# Nanobody design against a gammaproteobacterial ABM domain protein

The target is an ABM domain-containing protein from Gammaproteobacteria, and the sequence used may be just one domain of it. The binding site spans several strands and the helices beside them, mixing hydrophobic and polar surface. The binder is a 125-residue nanobody (VHH). All structures and binding effects described here come from computation, not measurement.

Target sequence: MNQTNTVFEILKWKSKSEVSDEQMISAVNVMVADLTTLQGFLNQTLYKDSNGFWVDVYYWETEQNAHDSNGAMADKASFKDLMGLTRA

Starting nanobody: QVQLQESGGGLVQAGGSLRLSCAASGRTISDYTMGWFRKAPGKEREFVAAILAGSDTTYYADSVKGRFAFSRDNAKNTVYLQMNSLKPEDTAVYYCVARRGFDIGFREAESWDYWGQGTQVTVSS

The two are predicted to dock like this:
Amino acid sequence: MNQTNTVFEILKWKSKSEVSDEQMISAVNVMVADLTTLQGFLNQTLYKDSNGFWVDVYYWETEQNAHDSNGAMADKASFKDLMGLTRA
Amino acid sequence: QVQLQESGGGLVQAGGSLRLSCAASGRTISDYTMGWFRKAPGKEREFVAAILAGSDTTYYADSVKGRFAFSRDNAKNTVYLQMNSLKPEDTAVYYCVARRGFDIGFREAESWDYWGQGTQVTVSS
Repeated sequence: MNQTNTVFEILKWKSKSEVSDEQMISAVNVMVADLTTLQGFLNQTLYKDSNGFWVDVYYWETEQNAHDSNGAMADKASFKDLMGLTRA
Repeated sequence: QVQLQESGGGLVQAGGSLRLSCAASGRTISDYTMGWFRKAPGKEREFVAAILAGSDTTYYADSVKGRFAFSRDNAKNTVYLQMNSLKPEDTAVYYCVARRGFDIGFREAESWDYWGQGTQVTVSS
């Protein structure tokens, strides 16, 4: 936690081999649009590290806002579509 | 901190069934995404199943889909993996795992914060 009131989450995954960087970025951007509708969502930053992992950092006003996002996003088409691009 | 204790492993003949349990302590699991990984000799840890926080949506590795069923009992703070039609290839140490937060990376072992000690499942022919 970098600041007294801001909470962040770090997610890390690899894509399926046939998924381009552009496809992954586009799918993440669609999902971020849904995240912006959730209580307490502040910002998101997506990276790809030197080992090929996608690293996504989400910033929330409170820890509870971050935790509530799991249930809010689980049934969203954007989340399910993104999951279809990640390797098993 | 959440602590995870697996049970229900053992020796079973091919075609048989086992139910693994994972009892959690320290926190209620209703807010956690829960999962199972397995490690067989000579192989890396392999994703088996996940059950998402909130929705209880389940995901399975292709190798177990249709044979394994993952469920959550919040009243007992416990999750279960029902394993049917077991094959020798299912032989492994099975680990219960847990995480909080957004769960895109649940198929990656690196994405899980809490790991149990494992329970051995051995499937003989």

Numbering runs sequentially along each chain and follows no antibody scheme. All mutations are in the binder. Each candidate is built on the current lead, initially the starting nanobody, and its mutations are carried forward only if it is predicted to bind better.

## CDR3 and the hydrophobic patch

After Gly101Arg and Phe102Tyr in CDR3, the binder is predicted to bind more loosely. In the lead, both positions hydrogen-bond through their backbone to target Asn70, and Phe102 rests against target Leu11, Met31, Tyr58, Met73 and Phe79. The candidate has no reliable modelled placement. A bulky arginine replacing glycine may crowd the loop, but the two mutations cannot be judged separately.

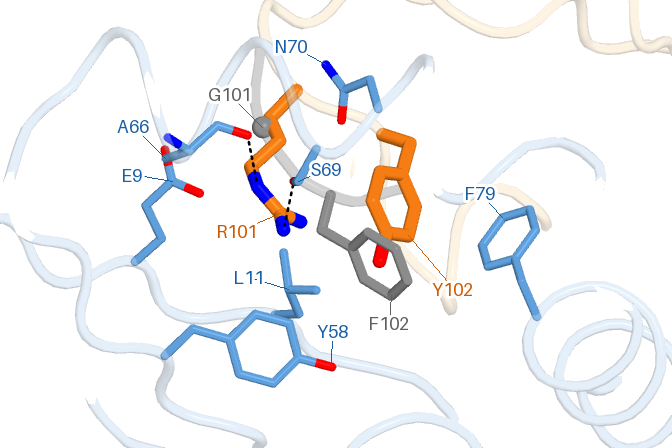
Phe102Tyr and Gly101Arg near target Leu11, Tyr58, Asn70 and Phe79, with old side chains in gray, new ones in orange and target residues in blue. These views use one predicted model apiece and draw its polar contacts as dashes; some don't hold up in repeat predictions, and the text doesn't count them.

Assuming the binder acquires Arg100Glu and Gly105Glu, both in CDR3, the complex is expected to be less stable. Arg100 lies against target His67, while Gly105 only grazes target Lys12 and Trp13. The model cannot place this candidate with confidence. Added negative charge may suit a site containing Glu9 and Glu63 poorly, though there are no new contacts to confirm it.

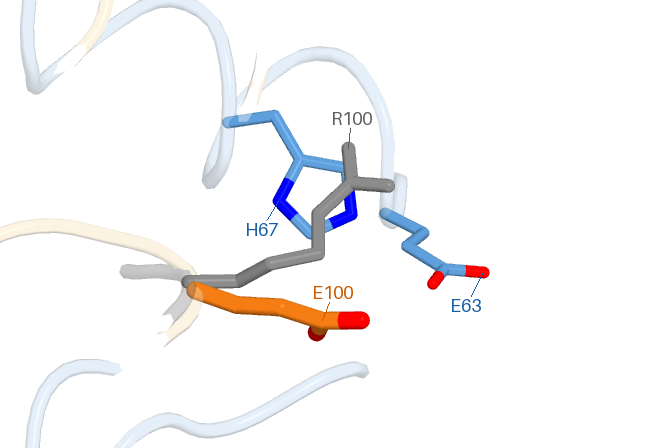
Arg100Glu near target Glu63 and His67, with the variant laid onto the earlier design's pose.

In this model, Phe102Met appears to leave the binder about as good at binding the target. Methionine keeps the contacts with target Tyr58 and Met73 and the backbone bond to Asn70. It loses Leu11, Met31 and Phe79, but reaches Leu35 and adds a backbone bond to Glu9. Elsewhere, binder Arg100 gains a salt bridge to target Glu63, and binder Arg107 loses its hydrogen bond to target Thr86. A long, flexible hydrophobic chain can apparently stand in for the ring. The lead keeps Phe102.

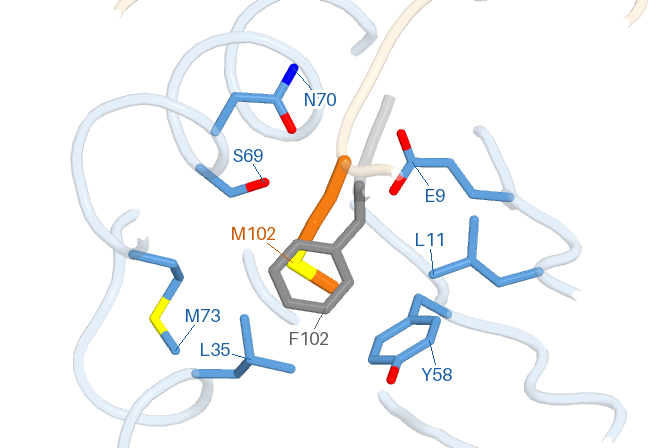
Phe102Met among target Glu9, Leu35, Tyr58, Asn70 and Met73.

In the Phe102Val variant, predicted recognition of the target is poorer. No dependable binding arrangement emerges. Valine is hydrophobic too, but it is short and branches next to the backbone, so it probably cannot reach target residues such as Tyr58 and Met73, which both phenylalanine and methionine touch.

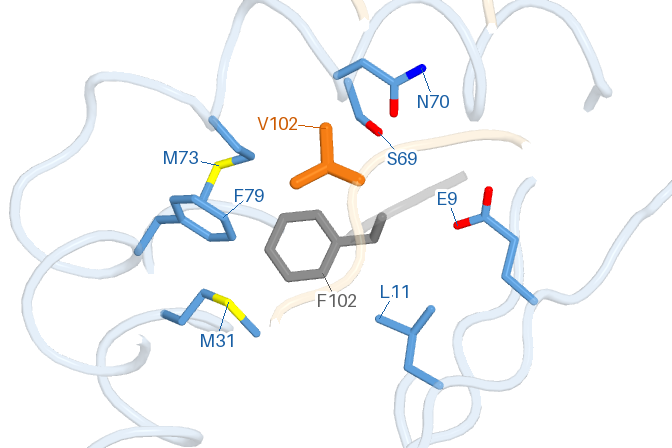
Phe102Val near target Leu11, Met31, Met73 and Phe79.

Given Ile104Leu, Phe106Glu and Glu108Gln in CDR3, the variant is expected to fall short of the current lead. In the lead, Ile104 nestles among target Trp13, Met31, Phe79, Leu82 and Met83, while Phe106 covers Met83 and Glu108 leans on Trp13. The candidate's position on the target is uncertain. A carboxylate beside nonpolar Met83 is a plausible liability, but no mutation is isolated.

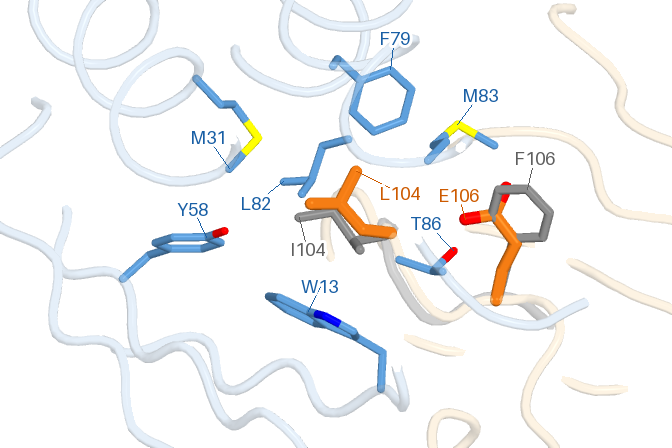
Ile104Leu and Phe106Glu near target Trp13, Phe79, Leu82 and Met83.

## CDR1, CDR2 and the surface around Asn70

After Leu52Met and Thr57Asn in CDR2, the binder is predicted to bind far more tightly. Leu52 touches target Phe79, whereas Met52 has no persistent target contact, and position 57 has none before or after. Further away, binder Arg99 and Arg100 settle against target Glu9, Arg100 forming a salt bridge, and binder Arg107 loses its bond to target Thr86. The mutated residues' own contacts do not explain the gain, which may reflect a shift in how the loops sit. This candidate becomes the current lead.

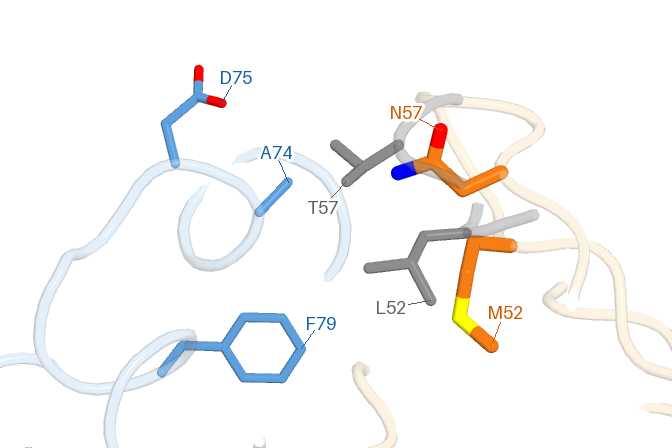
Leu52Met and Thr57Asn near target Ala74, Asp75 and Phe79.

Assuming the binder acquires Asp31Asn in CDR1, the modelled complex will be less stable. Asp31 touches target His67 and makes backbone hydrogen bonds to His67 and Asn70, of which Asn31 keeps only the bond to Asn70. Binder Arg100 also leaves target His67 and swaps its salt bridge from Glu9 to Glu63, and binder Glu108 loses a salt bridge to target Arg87. The two side chains are nearly the same shape, so the charge may help organize this polar edge.

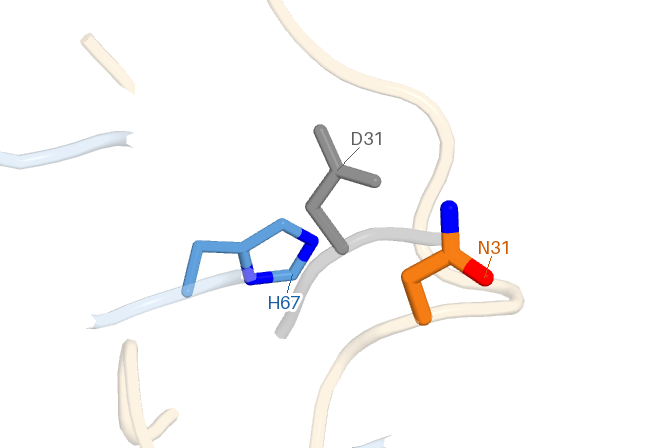
Asp31Asn beside target His67.

In this model, Ala53Gly in CDR2 and Asp103Leu in CDR3 appear to leave the binder better at binding the target. Ala53 presses on target Asn70, while Gly53 only skims Asn70 and Gly71. Leu103, like the aspartate, lightly brushes target Leu11 and Phe79, and now Met83 too. Binder Thr33 gains a hydrogen bond to target Asn70, although the Arg99 contact with target Glu9 is lost. Glycine may let the loops approach more closely, and leucine removes a charge from a nonpolar neighborhood, so either could contribute. Both are carried forward.

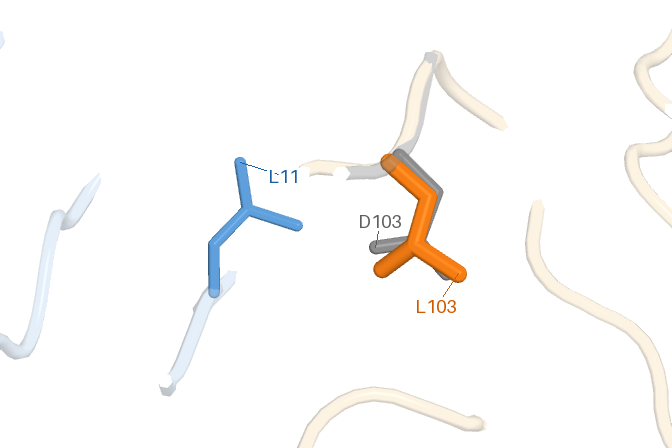
Asp103Leu beside target Leu11.

## CDR3 across the strands and helices

In the variant with Ile104Phe, Arg107Phe and Ser111Asn, all in CDR3, predicted recognition of the target is better. Phe104 keeps the isoleucine's hydrophobic partners and extends to target Thr86. Arg107 sits close to target Arg87, a like charge, whereas Phe107 lies against both Arg87 and Ala88. Asn111 preserves the serine's hydrogen bond to the backbone of target Lys12 and adds contact with Leu11. Relief of repulsion and fuller packing are both plausible causes. All three mutations enter the current lead.

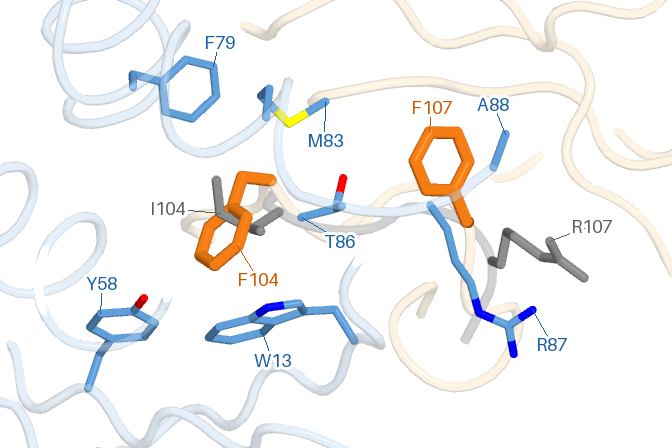
Ile104Phe and Arg107Phe near target Trp13, Phe79, Met83, Thr86, Arg87 and Ala88.

Given Arg100Gln, the variant is expected to roughly equal the current lead. Arg100 forms a salt bridge with target Glu63. Glutamine replaces this with a hydrogen bond and also touches His67, suggesting that a neutral polar group serves about as well as a positive charge here. The lead keeps Arg100.

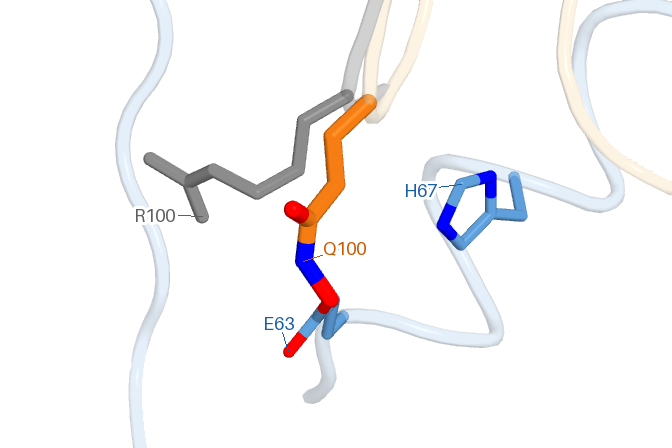
Arg100Gln beside target Glu63 and His67.

After Thr33Asn in CDR1, Gly53Leu in CDR2 and Arg100Leu in CDR3, the binder is predicted to bind far more loosely. Asn33 hydrogen-bonds to target Asn70, which Thr33 only grazes in the current lead. Leu53 lies against Asn70 but loses the glycine's backbone-to-backbone bond with target Gly71. Leu100 spreads over target Glu9, Glu63, Ala66 and His67, with no salt bridge. Bulk at 53 may hold CDR2 off the helix, and leucine at 100 covers carboxylates that it cannot bond with. Their shares of the loss are unknown.

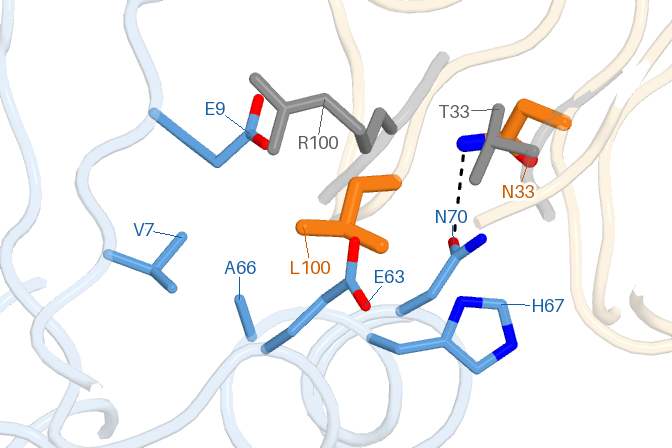
Arg100Leu and Thr33Asn near target Glu9, Glu63, Ala66, His67 and Asn70.

Assuming the binder acquires Gly54Lys in CDR2 with Arg99Asn and Gly101Asp in CDR3, the complex is expected to be much less stable. Position 54 stays at the fringe, near target Gly71. Arg99 hydrogen-bonds to the backbone of target Ile10 and touches Leu11, while the shorter Asn99 makes no lasting contact. Asp101 keeps the backbone bond to target Asn70 but brings negative charge close to Glu9 and Glu63. Repulsion and the lost hold on the strand could both matter.

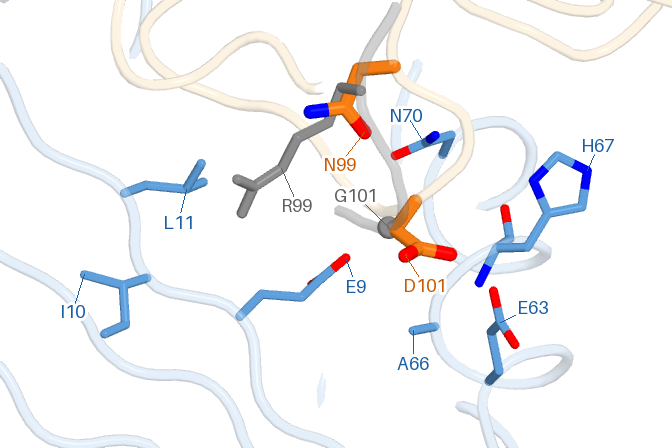
Gly101Asp and Arg99Asn near target Glu9, Ile10, Leu11, Glu63 and Asn70.

In this model, Arg99Lys and Phe102Tyr appear to leave the binder no better or worse at binding the target. Lys99 trades the arginine's contacts with target Ile10 and Leu11 for a salt bridge to Glu9. Tyr102 keeps most of the phenylalanine's partners, losing target Leu11 and gaining Trp60. The pocket thus seems to accept tyrosine, which casts suspicion on Gly101Arg in the first candidate, although the background differs. Neither mutation is kept.

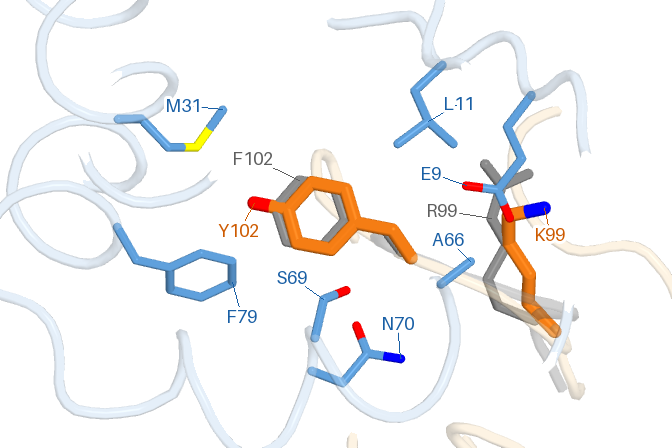
Phe102Tyr and Arg99Lys near target Glu9, Leu11, Met31 and Phe79.

In the variant with Leu103Ile and Phe104Ile, predicted recognition of the target is essentially intact. Ile103 loses the leucine's backbone bond to target Asn70 and makes only glancing contacts. Ile104 touches the same hydrophobic cluster as phenylalanine, without reaching target Thr86. Binder Arg100 gains a salt bridge to target Glu9, which may offset these losses. Position 104 appears not to need an aromatic ring. The lead is unchanged.

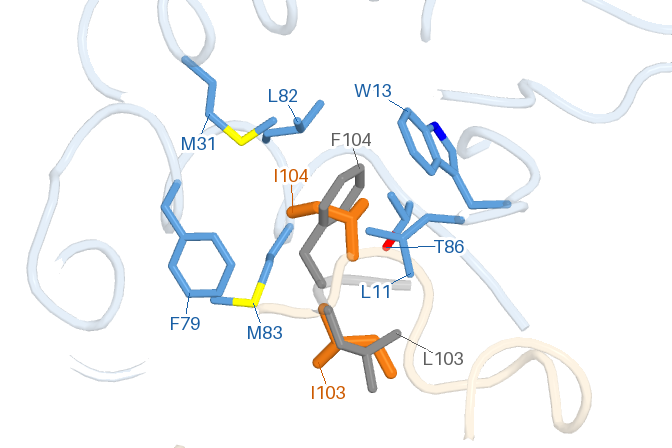
Phe104Ile and Leu103Ile near target Leu11, Trp13, Met31, Phe79, Leu82 and Met83.

Given Ser55Glu in CDR2 with Phe104Tyr and Glu108Leu in CDR3, the variant is expected to bind less well than the current lead. Ser55 merely skims target Ala74, whereas Glu55 sits against Asp75, a like charge. Tyr104 keeps the hydrophobic cluster and hydrogen-bonds to target Asp56 and Tyr58. Leu108 retains contact with target Phe53 and adds Lys12. The new hydrogen bonds may not repay burial of a hydroxyl, and the acidic pair may repel, but no single cause is established.

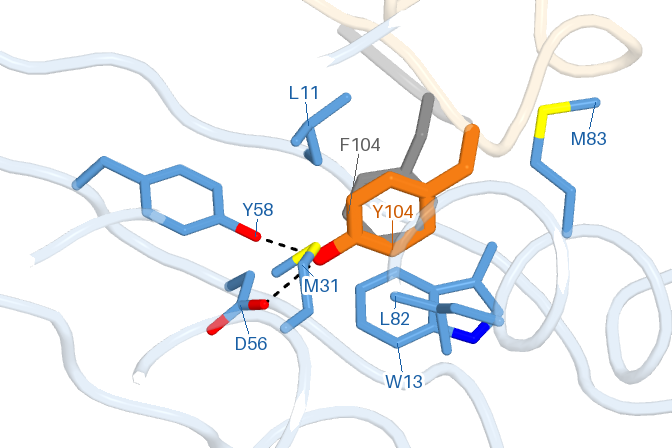
Phe104Tyr among target Trp13, Met31, Asp56, Tyr58 and Met83.

After Glu108Ala, the binder is predicted to bind more loosely. Glu108 lies along target Phe53, while alanine loses that contact and only brushes Lys12. As this mutation stands alone, the glutamate appears useful, perhaps through its length, its charge near target Lys12 and Lys14, or both.

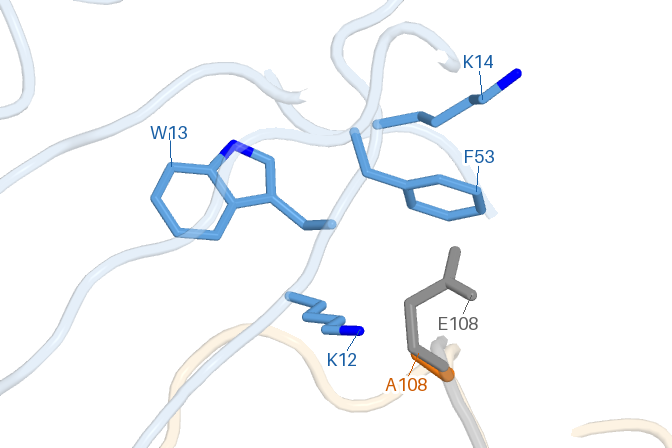
Glu108Ala near target Lys12, Trp13, Lys14 and Phe53.

Assuming the binder acquires Arg99Met and Phe102Asn, the modelled complex will be far less stable. Met99 loses the arginine's hold on target Ile10 and Leu11. Asn102 keeps the backbone bond to target Glu9 but none of the ring's packing. Binder Leu103 picks up target Leu35 and Ser69 while losing its bond to Asn70. A small polar residue probably leaves the pocket poorly filled, and the loss at 99 may add to the cost.

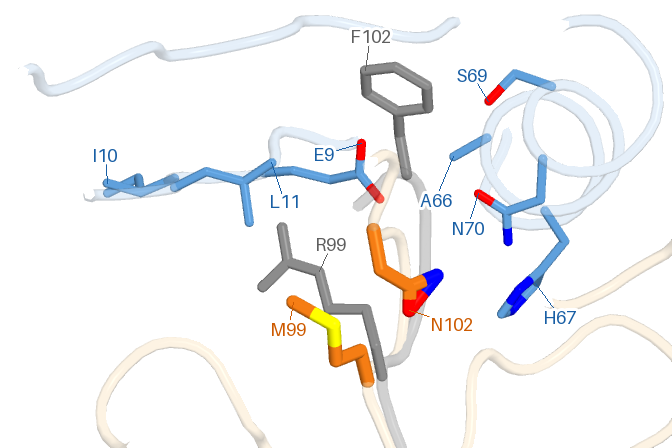
Phe102Asn and Arg99Met near target Glu9, Ile10, Leu11, Ser69 and Asn70.

## CDR2 and the surface around Phe79

In this model, Tyr59Trp in CDR2 and Arg99Leu in CDR3 appear to leave the binder worse at binding the target. Trp59 extends the tyrosine's contact with target Met83 to Phe79 and Lys80. Leu99 has no stable partner, and binder Phe102 loses touch with target Ser69 and Phe79. Like asparagine and methionine, leucine fails to engage the strand from position 99, suggesting a need for a long, basic side chain. The tryptophan's own effect remains unresolved.

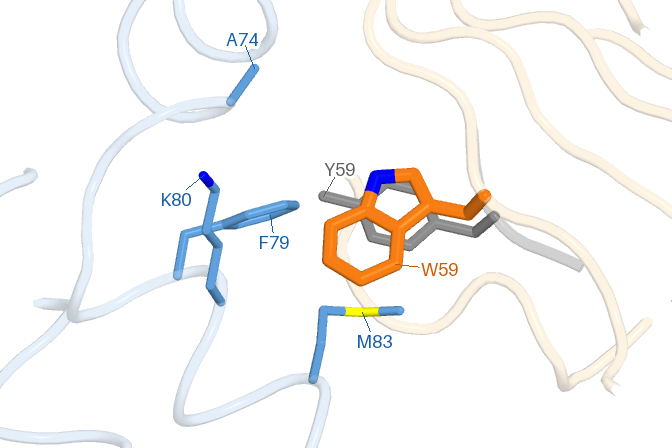
Tyr59Trp near target Ala74, Phe79, Lys80 and Met83.

In the Met52Val variant, predicted recognition of the target is better. In the current lead, Met52 touches target Asn70, Ala74 and Phe79, and valine keeps only Asn70 and Ala74. Binder Asp31 gains a backbone bond to target Asn70, while binder Glu110 loses contact with target Lys12. The compact side chain may let CDR1 and CDR2 settle against the helix, though the contacts explain the gain only partly. Val52 is carried forward.

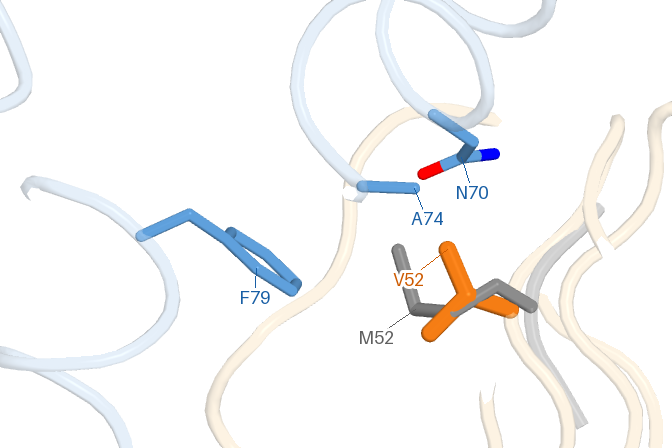
Met52Val beside target Asn70, Ala74 and Phe79.

## The whole interface

The Met52Val candidate is the best design overall. Relative to the start, it carries Leu52Val, Ala53Gly, Thr57Asn, Asp103Leu, Ile104Phe, Arg107Phe and Ser111Asn. It is predicted to bind far better than the starting nanobody, and its interface is modelled with confidence. Here binder Asn57 hydrogen-bonds to target Asp75 and the backbone of Ala74.

Final nanobody: QVQLQESGGGLVQAGGSLRLSCAASGRTISDYTMGWFRKAPGKEREFVAAIVGGSDNTYYADSVKGRFAFSRDNAKNTVYLQMNSLKPEDTAVYYCVARRGFLFGFFEAENWDYWGQGTQVTVSS

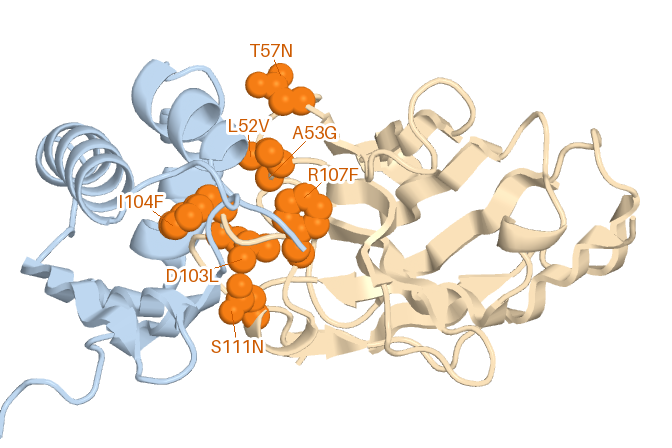
The final complex, with the target in pale blue, the binder in pale orange and side chains that differ from the start as orange spheres.

## What the target wants from a binder

The predictions favor a hydrophobic CDR3 core. Binder position 102 needs a long or aromatic side chain to reach target Tyr58, Met73 and their neighbors, with phenylalanine, methionine and tyrosine all tolerated. Position 104 takes phenylalanine or isoleucine against target Trp13, Met31, Phe79, Leu82 and Met83. Leu103, Phe106 and Phe107 complete this surface, though none is tested alone.

Around the core, the predictions favor arginine or lysine at binder 99 for the target's Glu9 to Leu11 strand, arginine or glutamine at 100 for target Glu63, aspartate at 31 and glutamate at 108. Small residues at binder 52, 53 and 101 appear to suit the helix around target Asn70, which hydrogen-bonds to both CDR1 and CDR3.

The predictions disfavor short side chains at binder 102, alanine at 108 and asparagine at 31. On the weaker evidence of combined mutations, they also argue against bulk at 53 or 101, uncharged residues at 99, and like charges facing target Glu9, Glu63, Asp75 or Arg87.